Supplementary Note: Sequential edits to a nanobody modelled against a lysozyme inhibitor LprI family protein

The site considered here poses a mixed chemical problem. Part of it is a greasy helical surface built from methionine, leucine and alanine, which suits close packing by side chains without charge. Around that surface stand acidic residues, which attract positive groups and repel negative ones, and a few basic residues that do the reverse. A binder must fill the greasy part while placing each charge opposite its complement. The target was a lysozyme inhibitor LprI family protein from Plasticicumulans sp., and the binder was a nanobody, a single antibody domain that makes contact mainly through three loops, CDR1, CDR2 and CDR3.

Target sequence: MQPIPGCLLDFELAPHRSIVDTDHFDCLPWPLPDCIGLRARPPCIRSCVDMLPYWIALVLTLTAAAASAADPCRDPQTQAEMTRCAGEDYARADRELNAIYAQVRTALPEAERERLKLAQRAWIASRDADCELEPYGARGGSMEPMLMAACKADRTTQRTKWLKSLVEEGAR
Starting nanobody sequence: EVQLVESGGGLVQAGESLRLSCAASGSISSINEMGWYRQPPGKQREGVAAIKSNGRKFYAESVKGRFAISKANAKNTVYLQMNSLRPEDTAVYYCKVRTDDGIYWGQGTQVTVSS

Co-folded model of the target and the binder:
């Protein structure tokens, strides 16, 4: 998403051409007066992308449908996709852990916040080491990286549950 | 105390199919992963396929497209459908189950694919 503008563009000049010339497309007439006319706000791009209200609507529907129907992580076909999808599971678990850690830190008495930080650092080191070891039966093979990422996702999800339990309502 | 029993191995000719099963019994806590590993003659054990509790499936490159892993949660059982078998698929196949309490392995079932 450049400026799509990018439109516009950036360095459209100074650098000198050496980088180049991607002077885009600011110029194509579009059906709608403003963009297409390239004046008012020529996105040309734009909004750019207008060509046609119908054309834009058609493109949006196609891309939305395609995006929703083409989840490559439902049935990944290559080793790289399987690994990336396991990495996305880990990234999601990591974001949830960080959000819960922040909530727990705020809910604990201030005197306990350093202990929480030390415990979390020790746990991170332990998770990473255990998940390096756990897939030893796949060491060197194509499944190793995806199993390592999946291990981290599982352990991170379990840690989040434990952190929640430190301050869960009902703990008297 | 979790026990794994594999079945379905045997001798087949290249191009044929086999289906392996592994049933987990005993005191089973939450299962996080079920999978299949194999040890070819004279080689180290290698991963074949795994299925995670969230349904994510993983396959080694050498079997993707030919093998399919699935599970029956109500029976704590994992399956490996092995199609288009090749002589290099000859190995002892082991079931692996990871639970909250630990990792468990089956005793292995022999698969032999003759050319």
């Amino acid at each position: 998403m450049q400026p799509i503008p990018g439109c516009l563009l950036d360095f459209e000049l100074a650098p000198h051409r050496s980088i180049v010339d991607t002077d885009h497309f600011d110029c194509l007439p579009w059906p709608l007066p403003d963009c297409i006319g390239l004046r008012a706000r020529p996105p040309c791009i734009r909004s750019c992308v207008d060509m046609l209200p119908y054309w834009i609507a058609l493109v949006l529907t196609l891309t939305a449908a395609a995006a929703s129907a083409a989840d490559p992580c439902r049935d990944p076909q290559t080793q790289a996709e399987m690994t990336r999808c396991a990495g996305e599971d880990y990234a999601r678990a990591d974001r949830e852990l960080n959000a819960i850690y922040a909530q727990v830190r705020t809910a604990l008495p201030e005197a306990e916040r350093e202990r929480l930080k030390l415990a979390q650092r020790a746990w991170i080191a332990s998770r990473d080491a255990d998940c390096e070891l756990e897939p030893y039966g796949a060491r060197g093979g194509s499944m190793e990286p995806m199993l390592m990422a999946a291990c981290k996702a599982d352990r991170t999800t379990q840690r989040t549950k434990w952190l929640k339990s430190l301050v869960e309502e009902g703990a008297r | 105390e979790v026990q794994l029993v594999e079945s379905g191995g045997g001798l087949v000719q290249a191009g044929e199919s086999l289906r392996l099963s592994c049933a987990a019994s005993g005191s089973i806590s939450s299962i996080n992963e079920m999978g299949w590993y194999r040890q070819p003659p004279g080689k180290q054990r290698e991963g074949v396929a795994a299925i995670k509790s969230n349904g994510r499936k993983f396959y080694a490159e050498s079997v993707k497209g030919r093998f399919a892993i699935s599970k029956a949660n109500a029976k704590n059982t994992v399956y490996l459908q092995m199609n288009s078998l090749r002589p290099e698929d000859t190995a002892v196949y082991y079931c692996k189950v990871r639970t909250d309490d630990g990792i468990y392995w089956g005793q292995g079932t022999q698969v032999t694919v003759s050319s």

The structures and the effects on binding described below were all calculated, and only experiments could confirm them. Residues were numbered sequentially along each chain. An edit written p.Ile103Tyr replaces binder Ile103 with tyrosine. Each candidate was built from the working design, meaning the best design up to that point, and was compared with it.

In the starting model, CDR2 covered the greasy surface. Binder Phe58 lay against target Ala86, Met146 and Ala150, while binder Arg56 formed a salt bridge with target Asp89 and its side chain hydrogen-bonded to the backbone of target Cys73. In CDR3, binder Arg98 formed salt bridges with target Glu134 and Asp154, and binder Ile103 packed on Glu134. In CDR1, binder Glu33 sat close to Glu134, a pairing of like charges. Framework residues Tyr37, Ala60, Glu61 and Lys64 added contacts at the edges.

1. The first candidate carried p.Ile103Tyr, in CDR3, and was predicted to bind much more weakly than the starting design. Ile103 had packed against target Glu134; with tyrosine there, the modelling gave no reliable placement of the binder. Tyrosine is bulkier than isoleucine and carries a polar hydroxyl, so it may not have fitted the space that isoleucine filled. The starting design remained the working design.

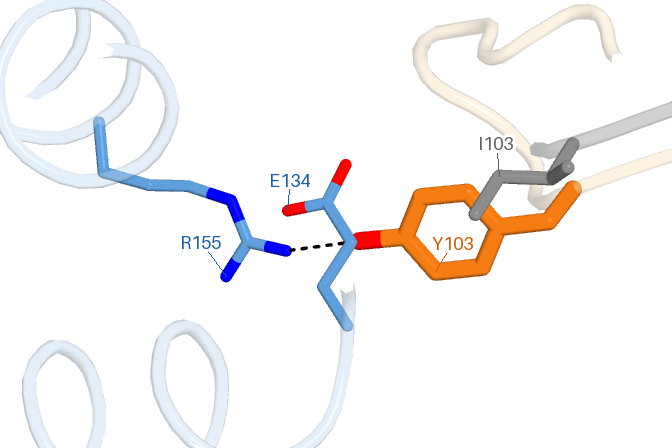
Close-up of p.Ile103Tyr near target Glu134 and Arg155, with the old side chain in gray, the new one in orange and the target's residues in blue. Each close-up shows one of several predicted models, with close polar atoms joined by dashes; some don't hold up in repeat predictions, and the text doesn't count them.

2. Two CDR2 edits, p.Ala50Pro and p.Phe58Asn, were combined in the next candidate, and together they were expected to reduce affinity greatly. Ala50 had made only slight contact with target Met143 and Leu147, whereas Phe58 had packed on Ala86, Met146 and Ala150. Neither new residue could be placed with confidence. Asparagine would set a polar amide against a greasy surface, a plausible cause, but the pair was not separated and the proline may have contributed. Neither edit was kept.

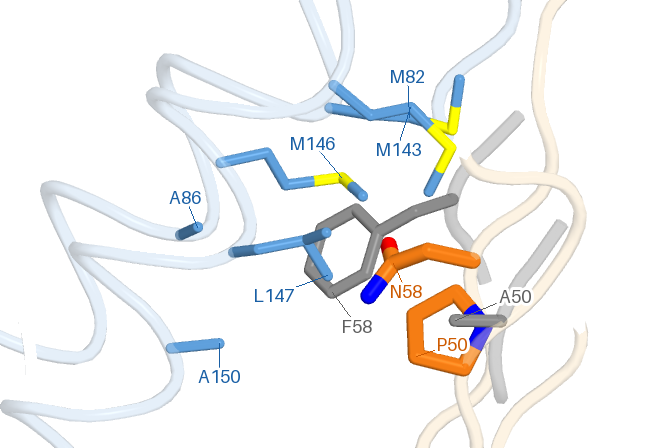
Close-up of p.Phe58Asn and p.Ala50Pro beside target Met82, Ala86, Met143, Met146, Leu147 and Ala150.

3. The edit p.Arg56Asn, in CDR2, was predicted to be strongly harmful. Arg56 had held target Asp89 through a salt bridge and reached the backbone of Cys73 with a side-chain hydrogen bond, despite lying near the like-charged Arg92 of the target. No dependable pose was obtained with asparagine. The likely reason is the loss of the positive charge facing Asp89, since asparagine is neutral. Arg56 was retained.

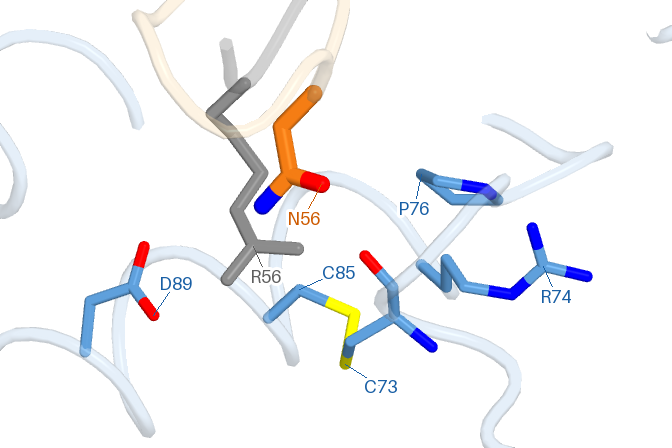
Close-up of p.Arg56Asn near target Cys73, Arg74, Pro76, Cys85 and Asp89.

4. With p.Phe58Leu, again in CDR2, the modelled interaction became much weaker. Phenylalanine had covered target Ala86, Met146 and Ala150, and the model could not settle leucine into a trustworthy arrangement. Leucine is also greasy, so polarity cannot be the explanation; its smaller size may have left the surface poorly filled. Phe58 stayed in the working design.

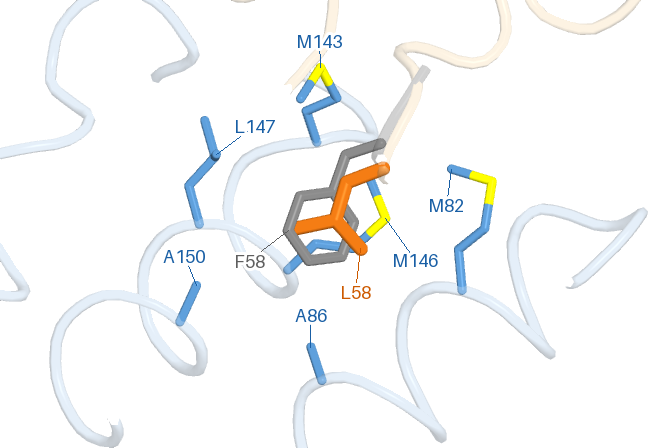
Close-up of p.Phe58Leu beside target Met82, Ala86, Met143, Met146, Leu147 and Ala150.

5. At the same position, p.Phe58Met was expected to enhance affinity. The methionine packed on target Met146, Leu147 and Ala150, giving up Ala86 and gaining Leu147, and binder Arg98 now also packed on target Cys151. Methionine is long, flexible and greasy, which may have let it follow this surface more closely than the rigid ring did. The edit was carried forward, so the working design now held Met58.

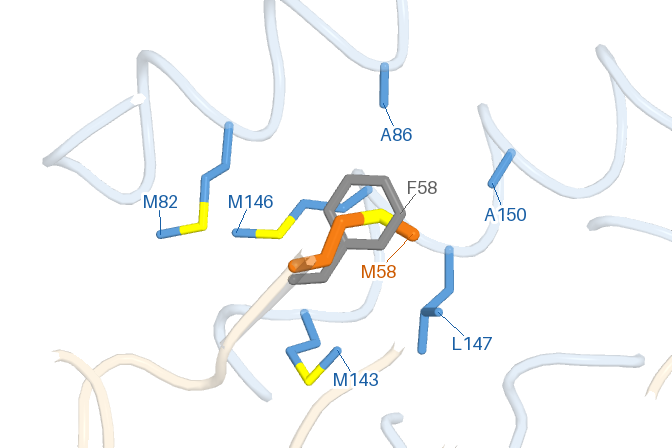
Close-up of p.Phe58Met beside target Met82, Ala86, Met143, Met146, Leu147 and Ala150.

6. Two CDR3 edits, p.Arg98Lys and p.Ile103Asn, were made together, and this candidate was predicted to bind more weakly. Lys98 kept the salt bridges to target Glu134 and Asp154 but lost arginine's packing on Cys151 and Asp154. Asn103 exchanged packing on Glu134 for a hydrogen bond to it. Elsewhere, binder Gly47 lost its backbone pairing with target Gly137, and Lys52 and Met58 lost contacts with Ala150. The reduced packing may account for the drop, though the share of each edit is unknown. Arg98 and Ile103 were retained.

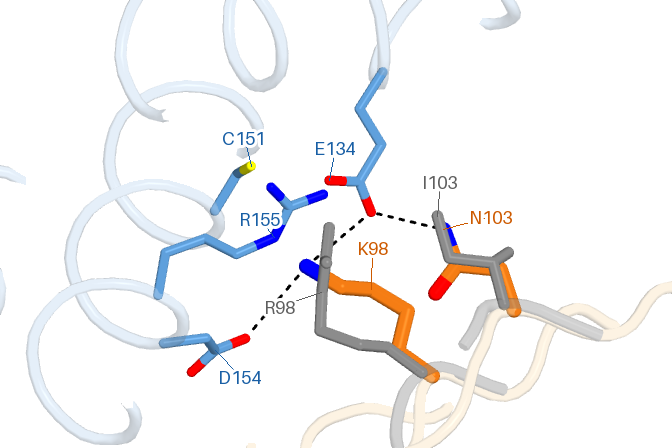
Close-up of p.Arg98Lys and p.Ile103Asn near target Glu134, Cys151, Asp154 and Arg155.

7. The CDR3 edit p.Asp100Thr was predicted to be harmless, with essentially no change in binding. Asp100 had hydrogen-bonded to target Gln158 through both its backbone and its side chain; Thr100 merely packed on that residue. The lost hydrogen bonds apparently mattered little, perhaps because glutamine is neutral and offers no strong charge attraction to an acid. With no gain to justify the change, Asp100 stayed.

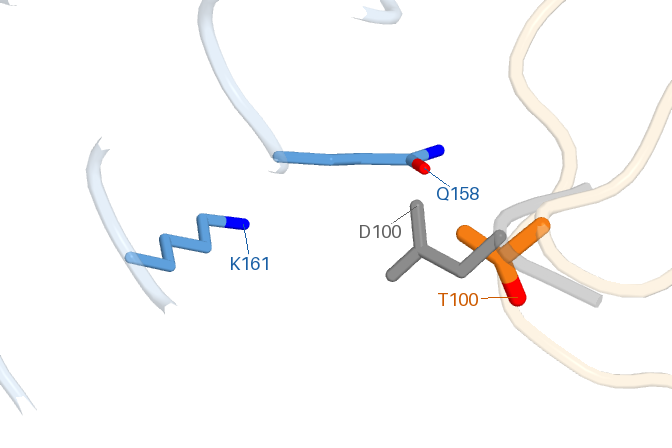
Close-up of p.Asp100Thr near target Gln158 and Lys161.

8. The next candidate joined p.Arg56Ser to p.Tyr59Phe, both in CDR2, and was predicted to bind much more weakly. Arg56 had again bridged to target Asp89 and bonded to the Cys73 backbone, with packing on Cys85. Tyr59 had used its backbone to hydrogen-bond to target Gln79. Neither replacement was positioned reliably. Serine is short and uncharged, so losing the partner for Asp89 probably weighed heavily, but this pair alone could not clear or blame Phe59. Both edits were dropped.

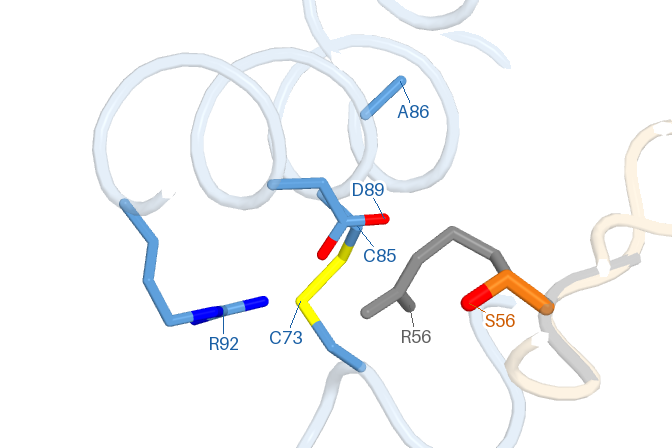
Close-up of p.Arg56Ser, with the variant laid onto the earlier design's pose, near target Cys73, Cys85, Ala86, Asp89 and Arg92.

9. Edits in two loops, p.Asn32Leu in CDR1 and p.Asn54Arg in CDR2, were expected to reduce affinity by a large margin. Asn32 had packed on target Asp154, and Leu32 made only slight contact there and with Gln158. Asn54 had hydrogen-bonded to Asp89, yet Arg54 found no stable partner. The Gly47 pairing with target Gly137 also disappeared, as did Arg98's packing on Asp154. A greasy leucine is a poor neighbor for an acid, but the contacts do not fully explain so large a loss. Both asparagines remained.

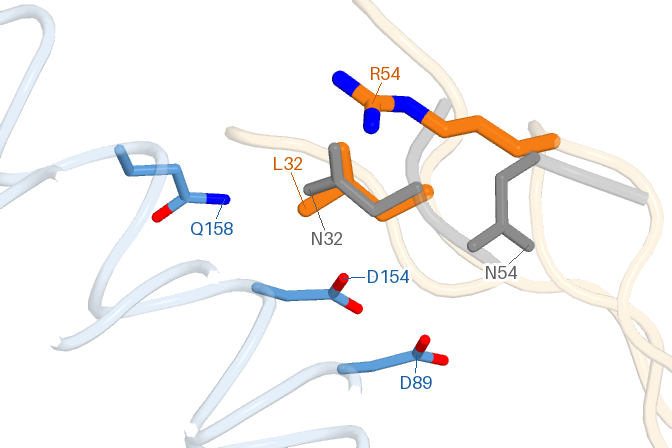
Close-up of p.Asn32Leu and p.Asn54Arg near target Asp89, Asp154 and Gln158.

10. When p.Arg56Val in CDR2 was paired with p.Thr99Trp in CDR3, the modelled interaction became much weaker. Arg56 had kept its salt bridge to target Asp89 and its bond to the Cys73 backbone, while Thr99 had only grazed Gln158. The modelling placed neither valine nor tryptophan convincingly. Valine cannot offer a charge to Asp89, which is a likely contributor; the effect of the large tryptophan remains unresolved. The working design was unchanged.

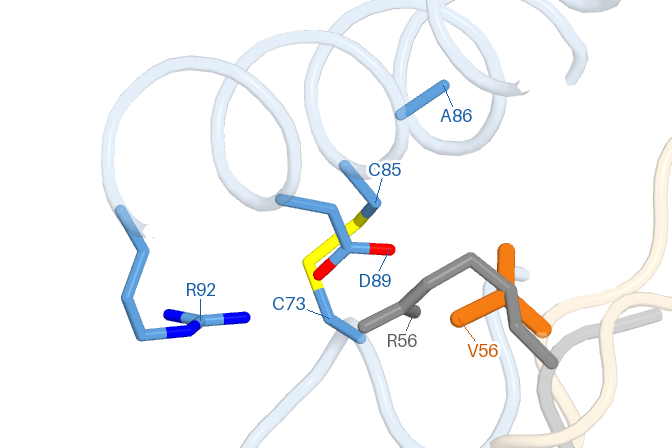
Close-up of p.Arg56Val near target Cys73, Cys85, Ala86, Asp89 and Arg92.

11. A charge exchange followed, p.Glu33Arg in CDR1 with p.Lys52Glu in CDR2, and the candidate was predicted to bind more tightly. Glu33 had sat near the like-charged target Asp154; Arg33 instead formed salt bridges with Glu134 and Asp154 and packed on Ala150. Lys52 had bridged to Asp154, whereas Glu52 lay near Asp89 and Asp154, both also acidic. Contacts from Asn54 to Asp89, Met58 to Ala150 and the Glu61 backbone to Gln79 were lost, while Arg56 gained packing on Pro76 and Lys64 a hydrogen bond to Gln77. Placing a positive charge at position 33 plausibly outweighed the cost at position 52, but the two were not tested apart. Arg33 and Glu52 both joined the working design.

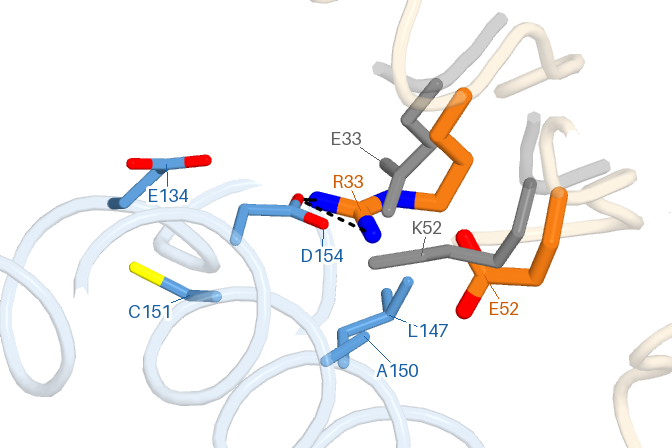
Close-up of p.Glu33Arg and p.Lys52Glu near target Glu134, Leu147, Ala150, Cys151 and Asp154.

12. In CDR3, p.Asp100Glu left predicted binding about level with the working design. Asp100 had formed a salt bridge with target Lys161, with a backbone hydrogen bond to Gln158 and packing on it. Glu100 preserved the salt bridge but lost the contacts with Gln158, and the Gly47 pairing with Gly137 was absent. Keeping the negative charge near Lys161 may have offset those losses. Asp100 was kept.

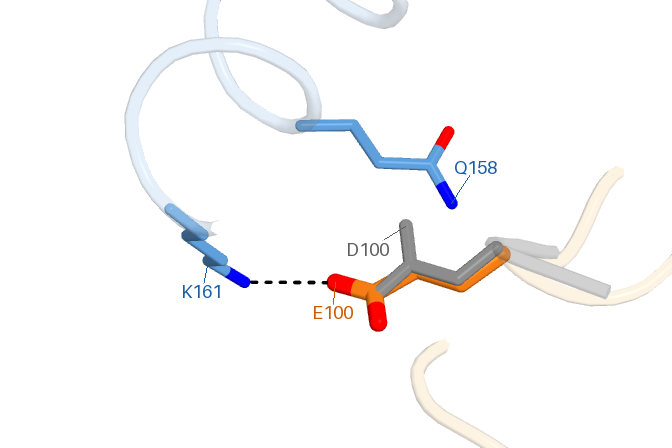
Close-up of p.Asp100Glu near target Gln158 and Lys161.

13. The combination of p.Arg56Asp in CDR2 and p.Asp100Val in CDR3 was predicted to be severely harmful. Arg56 had bridged to target Asp89, bonded to the Cys73 backbone and packed on Pro76 and Cys85; Asp100 had bridged to Lys161. With the edits, the model no longer held the binder in any trusted position. Aspartate at position 56 would face Asp89 with a like charge, probably a serious fault, although Val100 also gave up a charge and its share is unknown. Neither edit was kept.

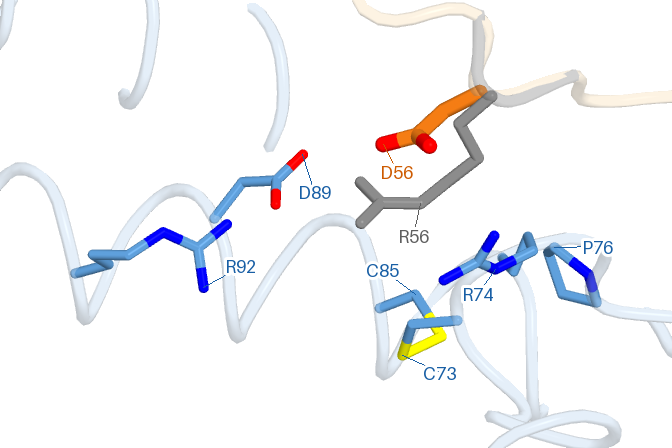
Close-up of p.Arg56Asp, with the variant laid onto the earlier design's pose, near target Cys73, Arg74, Pro76, Cys85, Asp89 and Arg92.

14. One candidate restored the original CDR1 residue through p.Arg33Glu and added p.Ile103Ser in CDR3; it was expected to have much lower affinity. Arg33 had bridged to target Glu134 and Asp154, but Glu33 only skimmed Leu147 and Ala150. Ser103 replaced packing on Glu134 with a hydrogen bond. Binder Lys96 gained a salt bridge to Glu134, which evidently did not compensate. Removing a positive charge from an acidic neighborhood is a reasonable explanation, shared to an unknown degree with the loss of isoleucine. Arg33 and Ile103 stayed.

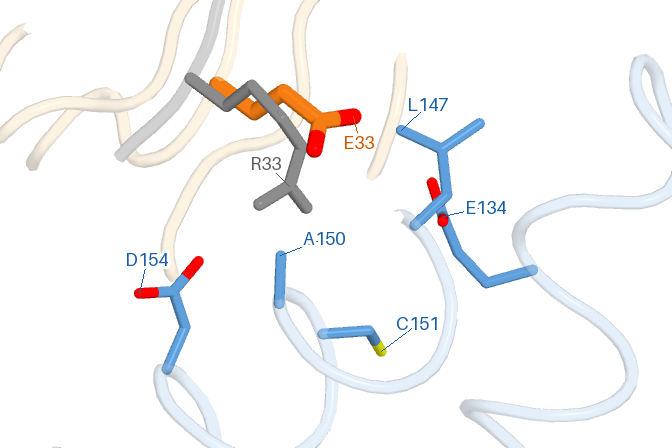
Close-up of p.Arg33Glu near target Glu134, Leu147, Ala150, Cys151 and Asp154.

15. With p.Arg56Tyr in CDR2 and p.Lys96Arg in CDR3, predicted binding fell steeply. Arg56 had made its usual salt bridge to target Asp89 and its bond to the Cys73 backbone, while Lys96 had made only marginal contact with Glu134. Neither new side chain could be located with any certainty. Tyrosine is large and can pack, but it lacks the positive charge that Asp89 would attract. Lys96Arg conserved charge and seems the less likely cause, though it was not isolated. The working design was again unchanged.

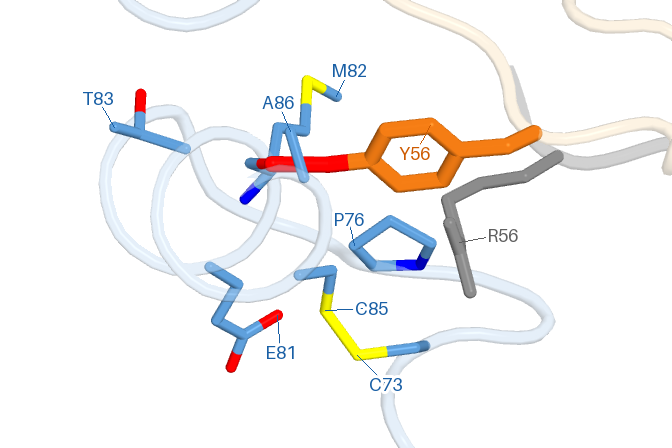
Close-up of p.Arg56Tyr near target Cys73, Pro76, Glu81, Met82, Thr83, Cys85 and Ala86.

16. The edits p.Tyr59Phe in CDR2 and p.Arg98Asn in CDR3 were introduced together, and the modelled interaction became stronger. Phe59 reproduced tyrosine's contacts, a backbone hydrogen bond to target Gln79 and packing on Met82. Arg98 had bridged to Glu134 and Asp154 while lying close to the like-charged Arg155; Asn98 kept only a hydrogen bond to Glu134. Lys96 now formed a salt bridge with Glu134 and bonded to its backbone, and Tyr37 packed on Leu147. With Arg33 and Lys96 nearby, a third positive charge may have been dispensable. Phe59 and Asn98 entered the working design.

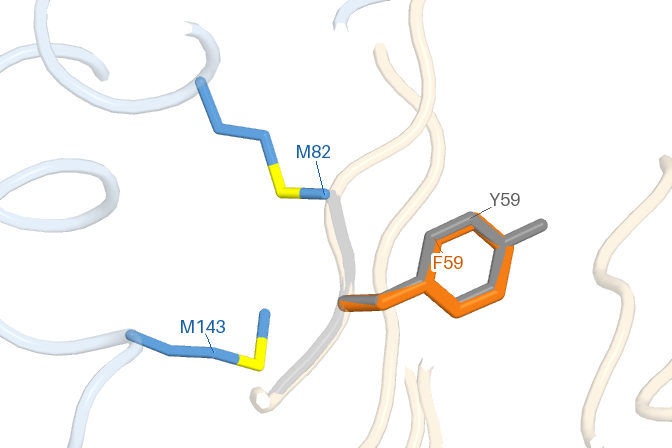
Close-up of p.Tyr59Phe near target Met82 and Met143.

17. Reversing one of those edits, p.Phe59Tyr, alongside p.Asp100Glu produced a candidate whose predicted binding was essentially unchanged. Tyr59 made the same contacts with target Gln79 and Met82 as Phe59 had. Glu100 retained the salt bridge to Lys161 and bonded to Gln158 through its backbone instead of its side chain, and Arg33 gained a hydrogen bond to the Ala150 backbone. The added hydroxyl at position 59 found no partner of its own, consistent with its small effect. Phe59 and Asp100 were kept.

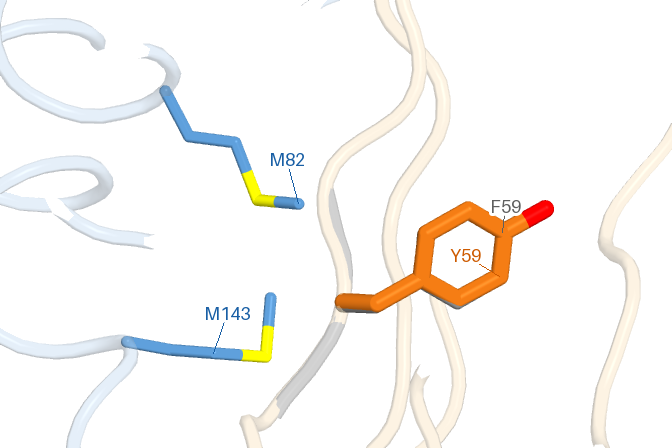
Close-up of p.Phe59Tyr near target Met82 and Met143, with the old binder laid onto the new pose.

18. The single edit p.Arg33Leu, in CDR1, was predicted to be strongly harmful. Arg33 had formed a salt bridge with target Asp154 and packed on Ala150; no credible pose emerged with leucine. Leucine could still pack on a greasy neighbor but could not answer the acid's charge, which probably explains the loss. Arg33 was retained.

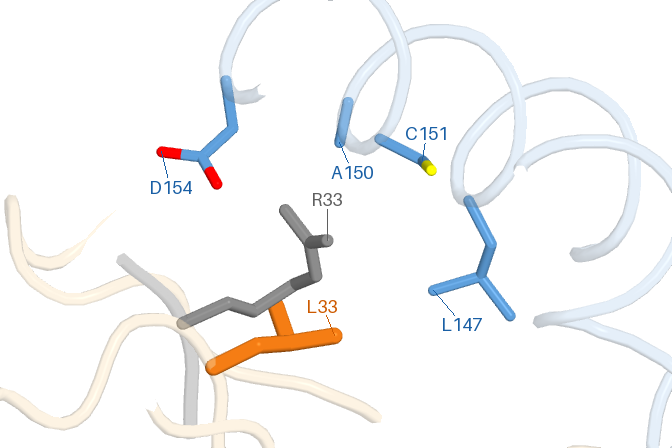
Close-up of p.Arg33Leu near target Leu147, Ala150, Cys151 and Asp154.

The best design overall was therefore the working design established by candidate 16. It differed from the starting nanobody by p.Glu33Arg, p.Lys52Glu, p.Phe58Met, p.Tyr59Phe and p.Arg98Asn, and was predicted to bind much more tightly than that starting point.

Final nanobody sequence: EVQLVESGGGLVQAGESLRLSCAASGSISSINRMGWYRQPPGKQREGVAAIESNGRKMFAESVKGRFAISKANAKNTVYLQMNSLRPEDTAVYYCKVNTDDGIYWGQGTQVTVSS

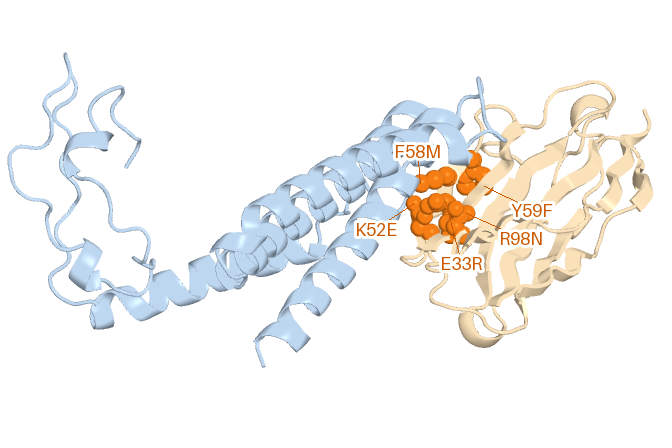
The whole final complex, with the target in pale blue, the binder in pale orange and the side chains that differ from the start shown as orange spheres.

Taken together, the predictions favored a binder that answers this target's acids with well-placed positive charge and covers its greasy helices with a flexible side chain. Position 56 called for arginine, facing target Asp89 and the Cys73 backbone: asparagine alone was strongly unfavorable, and serine, valine, aspartate and tyrosine all fared badly in combinations. Position 33 also favored arginine, near Asp154 and Glu134. Leucine alone was poor there, and a return to glutamate failed alongside a second edit.

Position 58, over Met146 and its neighbors, favored methionine over phenylalanine. Leucine was much worse, so greasiness alone was not enough; asparagine also failed, though together with a proline. At position 103, isoleucine against Glu134 was the best residue tried. Tyrosine was clearly unfavorable by itself, while asparagine and serine appeared only in weaker pairs.

Other positions were more forgiving or less certain. Position 100, near Gln158 and Lys161, accepted threonine or glutamate in place of aspartate, and valine was seen only in a failed pair. Position 59 seemed to need an aromatic ring's contacts with Met82 more than a hydroxyl, although only aromatic residues were tried. Asparagine at position 98 and glutamate at position 52 each came with a partner edit, so their separate value remains open. The framework contacts of Tyr37, Ala60, Glu61 and Lys64 were never edited. The changes to avoid first, on these predictions, are those that remove the positive charge at position 56 or 33.